# Single changes to a minibinder against a polyketide cyclase

The target is a polyketide cyclase from an unclassified Oleiphilus, possibly one domain of the full protein.

Target sequence: MSVNTIKMKQIFNAPVSEVFATLSDHNTFGKICGINMSRVVDGADGANGLGSVREIKIGILPGFEETITEFKPDEFIQYKITKGSPIKNHVGELRFSEEGGATTLDYTIELESKIPLTTSIISKGLEQGISKGLQKYAQSL

Starting binder sequence: MSAKDLAEALRALATFLFVVAALFKDTDPDEGRRFVEAVYEELLRYIENNPDLSEEEKERLKRLLEKIYREAMRELQ

In silico complex, binder last:
């Protein structure tokens, strides 16, 4: 058994409340990453909060859904693929901290090796692609 | 891995390739094309060198892989 872990870090010149509000909004997060995301189920304590579900669509292909499984305002978001998953135990985690009026995001994605030949290549593509979107957002601040 | 199992894995992989293509489409499409090419090449070698596949099965899987590749590259144009 092996787990591939993507680790990304991005600093934003903005308060954590602004960065968290932006990245926790499913439609906005999708736009930042360049991915077609839409909220399809509202969360119990906030539309984008715990238990909310977003659908990811790529052209005409079958999409998949991600569910927010942990949600701590201004601190932490965890999500998992819960429908249409091509892999098992995919987990994404966004950790926010603030220092000196700037926000640091530590974003990790864990993938299990059920796709052994291409796991490292796919992981690197996700890392670079997501990082470029986050960098572009950071530069806009 | 059987030909059927590999076909199912390739279809699942197509979703991730299209996600990666989408991530790069508006930021760095040349990098996106390099990723898709690298995945295609690795999978092609895996199919060609797979001792559990007949020549007919190899050809069928290579056609599937090529469809996935073309669709992902189309997203990057």
């Amino acid at each position: 058994m092996s787990v591939n872990t993507i680790k990304m870090k991005q600093i934003f010149n903005a308060p954590v409340s602004e960065v968290f509000a932006t990245l926790s909004d499913h439609n906005t997060f999708g736009k930042i990453c360049g991915i077609n995301m839409s909220r399809v189920v509202d969360g119990a304590d906030g539309a984008n909060g715990l238990g909310s579900v977003r659908e990811i669509k790529i052209g005409i292909l079958p999409g998949f859904e991600e569910t927010i499984t942990e949600f701590k305002p201004d601190e932490f978001i965890q999500y998992k693929i819960t429908k249409g998953s091509p892999i098992k135990n995919h987990v994404g985690e966004l950790r926010f901290s603030e220092e000196g009026g700037a926000t640091t995001l530590d974003y990790t994605i864990e993938l299990e090796s059920k796709i052994p030949l291409t796991t490292s290549i796919i992981s690197k593509g996700l890392e670079q692609g997501i990082s470029k979107g986050l960098q572009k957002y950071a530069q806009s601040l | 891995m059987s030909a059927k199992d590999l076909a199912e894995a390739l279809r699942a992989l197509a979703t991730f390739l299209f996600v990666v293509a989408a991530l790069f489409k508006d930021t760095d499409p040349d990098e996106g094309r390099r990723f898709v090419e690298a995945v295609y090449e690795e999978l092609l070698r895996y199919i060609e060198n797979n001792p559990d596949l007949s020549e007919e099965e190899k050809e069928r899987l290579k056609r599937l892989l090529e469809k996935i590749y073309r669709e992902a590259m189309r997203e990057l144009q």

All structures and all effects on binding described here come from computation, and none has been measured.

## Step 1: Y46D

Tyr46, in the binder's second helix, only grazes the target's Leu117. Replacing it with aspartate leaves the predicted stability of the complex essentially unchanged, so the starting design stays. Asp46 brushes the target's Ile115 and Thr118 instead, which suggests that the aromatic ring contributes little at this edge of the interface.

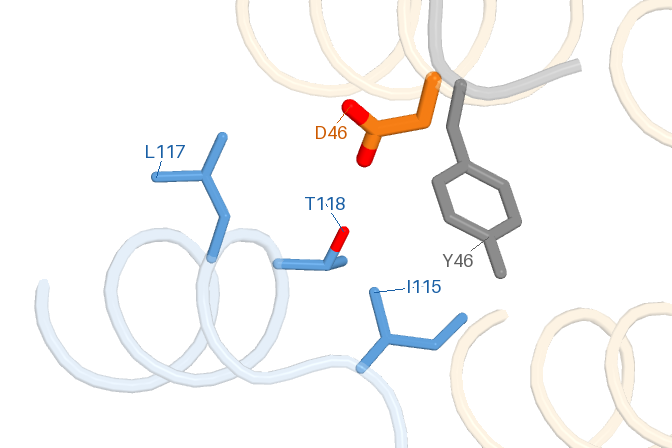
Y46D beside the target's Ile115, Leu117 and Thr118, with the old side chain in gray, the new one in orange and target residues in blue. In every panel, a dashed line is a polar contact in that particular model; a bond that most other predictions lack is treated as absent in the text.

## Step 2: L23Y

Leu23, in the binder's first helix, fills a largely nonpolar pocket formed by the target's Cys33, Ile35, Leu126, Gly129 and Ile130. Tyrosine here is disfavored by the calculation and is dropped. The variant has no reliable bound structure, but a rigid ring with a polar tip probably fits the pocket less well than leucine.

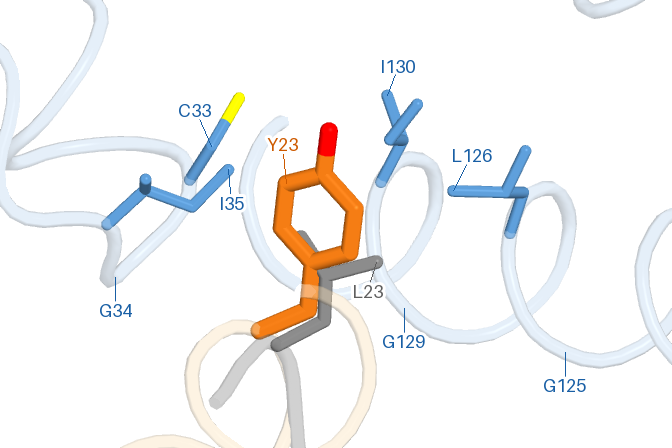
L23Y among the target's Cys33, Ile35, Leu126, Gly129 and Ile130.

## Step 3: Y46L

The binder's Tyr46, with its faint contact to the target's Leu117, now becomes leucine. The prediction shows no real difference, and the change is not kept. Like aspartate, leucine barely reaches the target's Ile115 and Thr118, so a nonpolar side chain seems to find little to bury itself against.

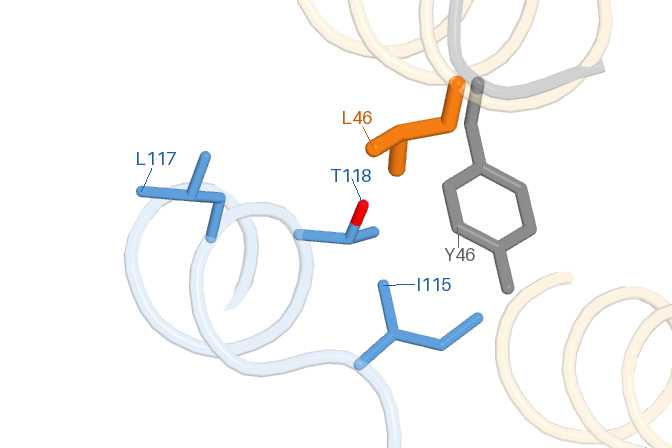
Y46L near the target's Ile115, Leu117 and Thr118.

## Step 4: F24T

The binder's Phe24 lies against a target helix at Gly125, Gln128, Gly129 and Lys132. Changing it to threonine is predicted to destabilize the complex, and phenylalanine stays. The variant cannot be placed on the target with confidence. The glycines leave a flat patch that suits an aromatic ring, and threonine is probably too short to cover it.

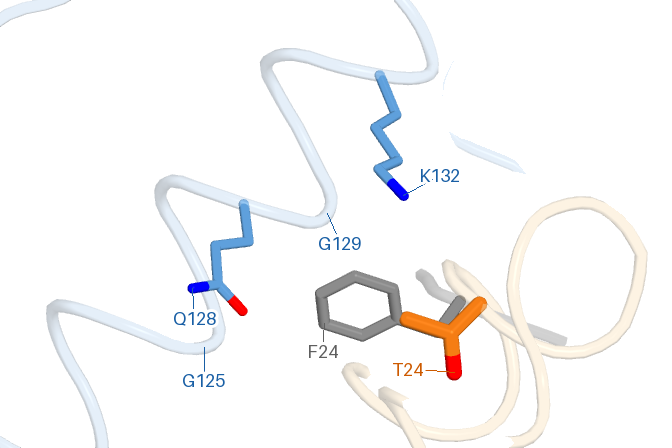
F24T opposite the target's Gly125, Gln128, Gly129 and Lys132.

## Step 5: L17Y

Leu17, in the binder's first helix, makes only glancing contact with the target's Ile122. The tyrosine variant comes out behind in the prediction and is set aside. No dependable binding geometry emerges, so the cause is uncertain, although the larger ring may crowd the interface or the binder's own helices.

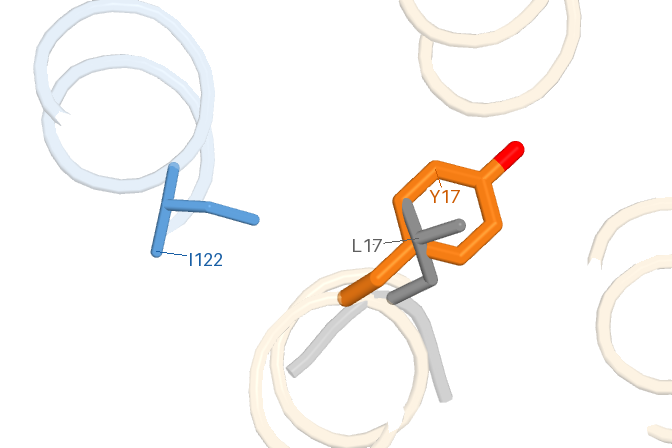
L17Y next to the target's Ile122.

## Step 6: D28E

Asp28, in the loop after the binder's first helix, rests against the target's Lys132 and forms a salt bridge with it. Glutamate is neither favored nor disfavored by the calculation, so aspartate remains. Glu28 keeps the salt bridge, while the binder's Phe24 loses touch with that lysine. The flexible lysine can apparently pair with an acid of either length.

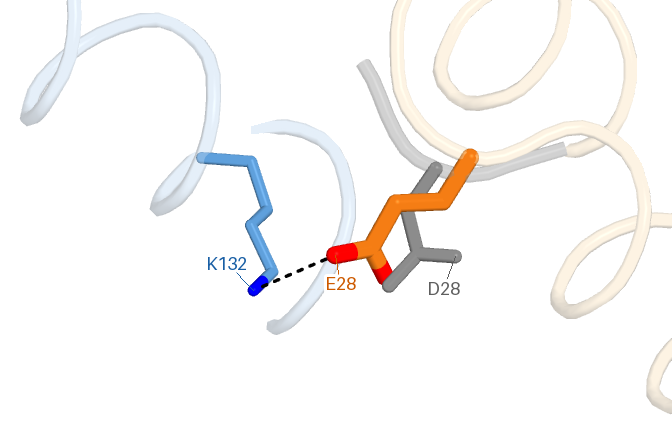
D28E with the target's Lys132.

## Step 7: Y46N

Asparagine replaces the binder's Tyr46, which just reaches the target's Leu117. This change is predicted to stabilize the complex, and the variant becomes the best design so far.

Asn46 skims the target's Ile115 and Thr118, as aspartate and leucine do, so its own contacts do not explain the gain. Elsewhere, the binder's Leu13, Val19 and Ala38 pick up the target's Ile115, Leu126 and Ile121, respectively. The binder's Thr27 leaves Lys132 and its Phe35 leaves Ile121, consistent with a small shift in how the binder sits.

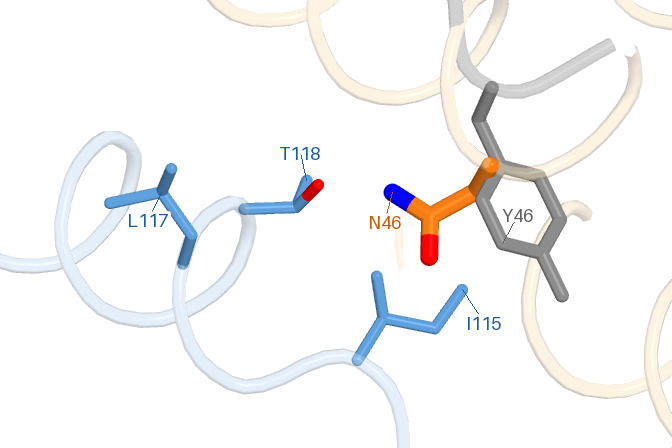
Y46N beside the target's Ile115, Leu117 and Thr118.

## Step 8: E71L

In the best design so far, Glu71 of the binder's third helix leans on Ile60 in a target loop. Leucine comes out behind in the prediction and is not carried forward. Leu71 makes no lasting target contact, and the binder's Leu13 and Val19 lose their new contacts with Ile115 and Leu126. This partly exposed position may suit a long polar side chain better, even beside a nonpolar target residue.

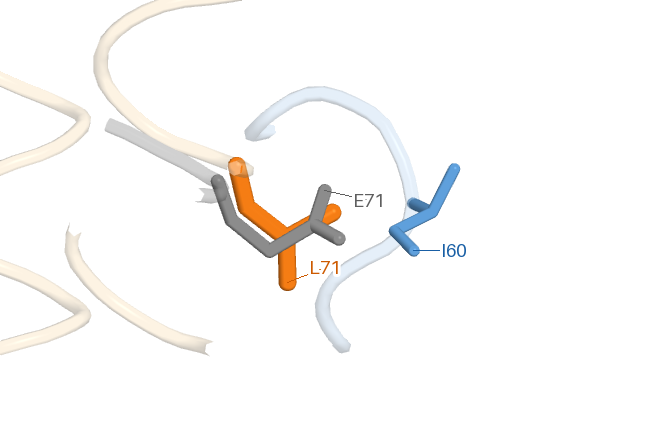
E71L near the target's Ile60.

## Step 9: V19Y

Val19, on the binding face of the first helix, sits among the target's Ile58, Phe64 and Leu126. The calculation disfavors tyrosine, so valine is retained. Tyr19 keeps those partners and also reaches the target's Ile35 and Ile56. Farther back along the helix, however, the binder's Ala12 and Leu13 lose the target's Ile87 and Thr118. The added bulk probably alters the seating of the whole helix.

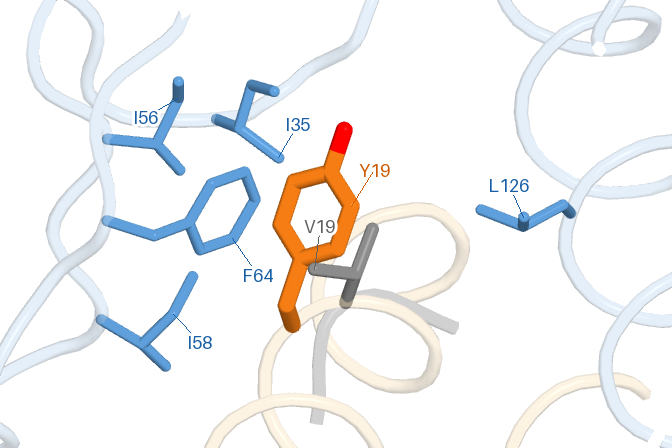
V19Y among the target's Ile35, Ile56, Ile58, Phe64 and Leu126.

## Step 10: D28Q

The binder's Asp28 now has only a marginal contact with the target's Lys132. Substituting glutamine is predicted to destabilize the complex, and the change is discarded. Gln28 rests against the lysine, while the binder's Phe24 parts from it. Since Phe24 also does so with the tolerated glutamate, the likelier cause is the loss of negative charge near Lys132.

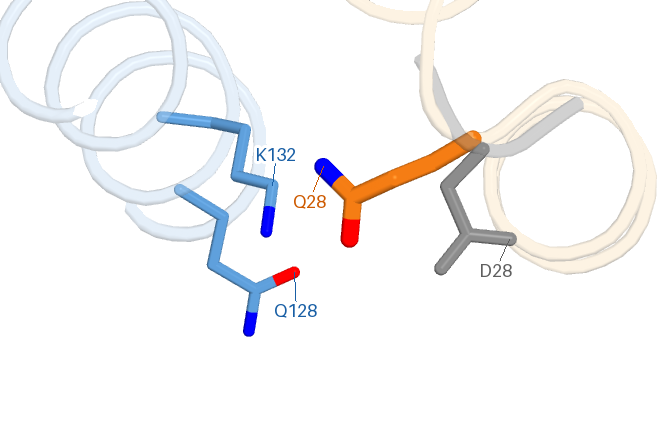
D28Q beside the target's Gln128 and Lys132.

## Step 11: A38N

Ala38, in the binder's second helix, touches the target's Ile121. With asparagine in its place the design comes out behind in the prediction, so alanine stays. Asn38 holds no consistent target contact, and the binder's Phe16 loses the target's Ile81 and Leu111. A polar amide is probably a poorer partner for isoleucine than a methyl group, and asparagine is also less suited to a helix.

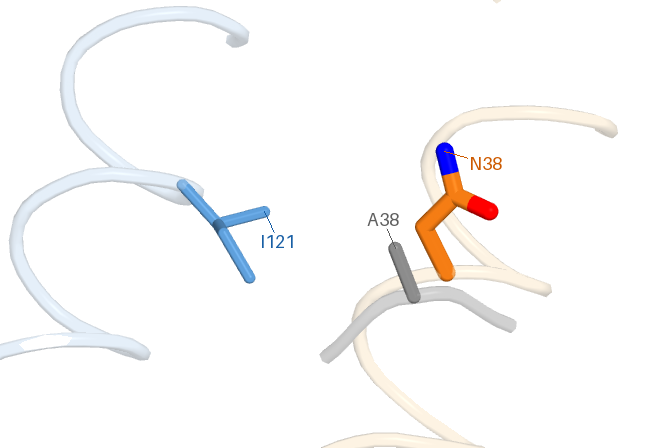
A38N opposite the target's Ile121.

## Step 12: A14I

Ala14, in the binder's first helix, has no persistent contact with the target. Isoleucine is disfavored by the calculation and is not adopted. The bound arrangement is too uncertain to show why. One possibility is that a larger, branched side chain disturbs the packing of the binder itself.

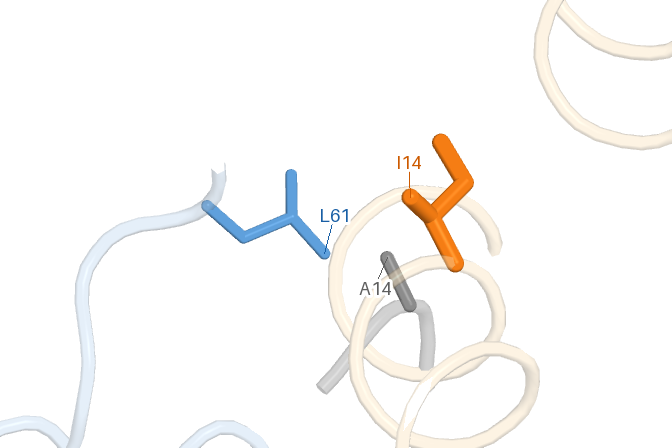
A14I near the target's Leu61.

## Step 13: L23K

Lysine replaces the binder's Leu23 in the pocket lined by the target's Cys33, Ile35, Leu126, Gly129 and Ile130. The change is predicted to destabilize the complex severely and is rejected. As with tyrosine, no trustworthy bound structure results. Burying a charge without a partner is costly, which could explain why lysine fares even worse.

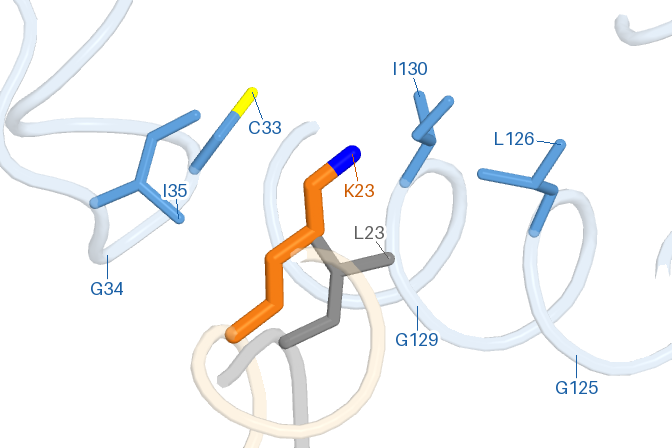
L23K among the target's Cys33, Ile35, Leu126, Gly129 and Ile130.

## Step 14: F18Y

The binder's Phe18, in the first helix, lies against Ile58 and Leu61 of a target loop. Tyrosine comes out far ahead in the prediction and joins Y46N in the best design so far.

Tyr18 keeps the same partners. Nearby, the binder's Thr15 gains a hydrogen bond to the target's Ser85 and packs against Ser85 and Ile87, while the binder's Glu71 leaves Ile60. The ring presumably preserves the nonpolar packing while the helix settles more favorably. No bond from the new hydroxyl to the target appears, so its role is unclear.

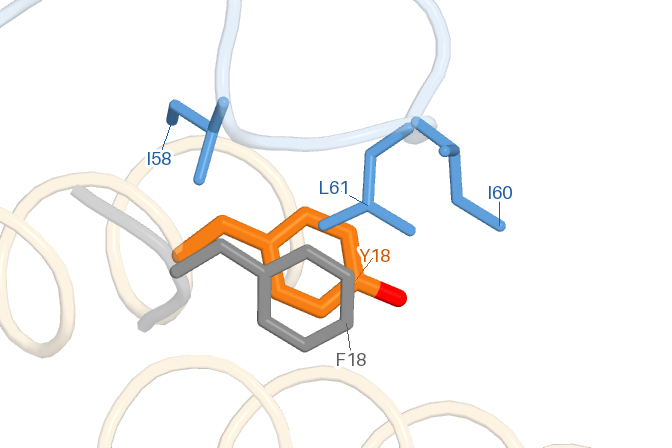
F18Y against the target's Ile58, Ile60 and Leu61.

## Step 15: V19I

The binder's Val19, now touching the target's Phe64 and Leu126, is lengthened to isoleucine. The calculation strongly disfavors this change, and valine stays. Ile19 keeps Phe64 but trades Leu126 for Ile58. The binder's Thr15 loses its hydrogen bond to Ser85 and its packing on Ser85 and Ile87, meeting the target's Pro86 instead. Together with V19Y, this suggests that even modest extra bulk here displaces the helix.

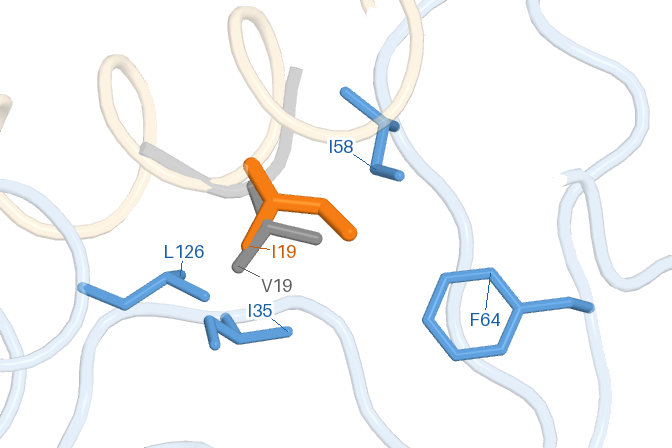
V19I among the target's Ile35, Ile58, Phe64 and Leu126.

## Step 16: L13I

Leu13, in the binder's first helix, contacts the target's Ile115, Thr118 and Ile122. Its isomer isoleucine is favored by the calculation and is added to the best design so far. Ile13 has the same partners, while the binder's Arg11 now meets the target's Pro86 and its Leu17 packs against Ile122. Moving the branch point may improve the fit to this nonpolar patch without adding volume.

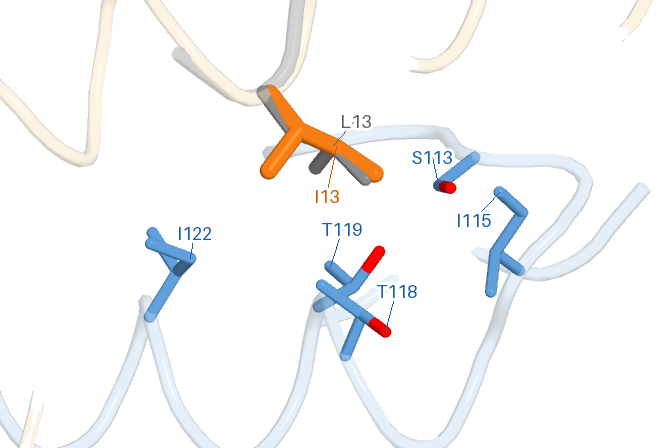
L13I beside the target's Ile115, Thr118 and Ile122.

## Step 17: Y18Q

Glutamine replaces the binder's Tyr18, whose ring rests on the target's Ile58 and Leu61. The variant falls far behind in the prediction, and tyrosine is kept. Gln18 still reaches both residues, but the binder's Thr15 loses its hydrogen bond to Ser85 and its Arg11 leaves Pro86. Polarity alone does not reproduce the effect of tyrosine, probably because a ring is needed to pack well against this loop.

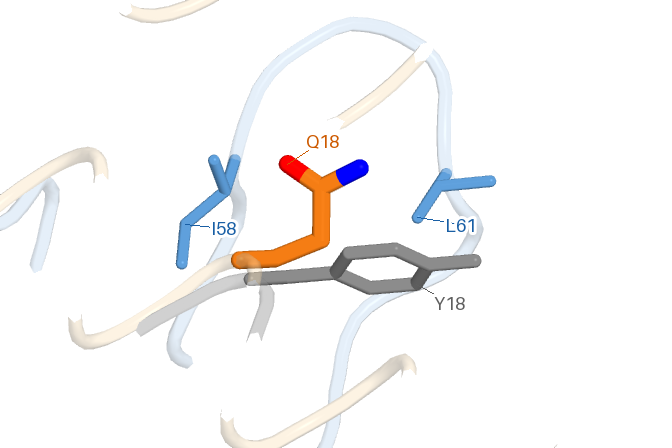
Y18Q next to the target's Ile58 and Leu61.

## The resulting design

The best design overall is L13I/F18Y/Y46N. It comes out far ahead of the starting design in the prediction, and its interface is modelled with confidence.

Final binder sequence: MSAKDLAEALRAIATFLYVVAALFKDTDPDEGRRFVEAVYEELLRNIENNPDLSEEEKERLKRLLEKIYREAMRELQ

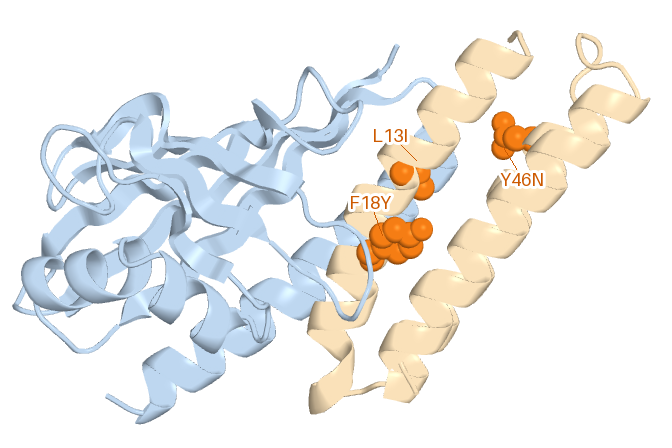
The whole final complex, with the target in pale blue, the binder in pale orange and the side chains changed by L13I/F18Y/Y46N as orange spheres.

## What the target wants from a binder

The predictions favor a helix that presents closely fitted, mostly nonpolar side chains. On the binder, they favor isoleucine at 13 against the target's Ile115, Thr118 and Ile122, and tyrosine at 18 against Ile58 and Leu61. Position 19 suits a compact valine beside the target's Phe64 and Leu126, position 23 a leucine in the pocket by Cys33 and Ile35, and position 24 a phenylalanine over Gly125 and Gly129.

Other contacts appear in the model but are not tested directly. The binder's Phe16 sits among the target's Ile81, Ile87, His90, Leu111 and Ile122, and its Thr15 hydrogen-bonds to Ser85. The binder's Phe35, Val39, Glu42 and Leu43 cover the target from Ile115 to Gln128, and its Glu75 hydrogen-bonds to the backbone of Gly59.

Around this core, the calculations favor an acid at binder position 28 near the target's Lys132, alanine at 38, asparagine at 46 and glutamate at 71. They disfavor added bulk at 14, 17 and 19, tyrosine and especially lysine at 23, and loss of the ring at 18 or 24. A side chain that touches more of the target is not necessarily predicted to bind better, since the rest of the helix may lose its fit.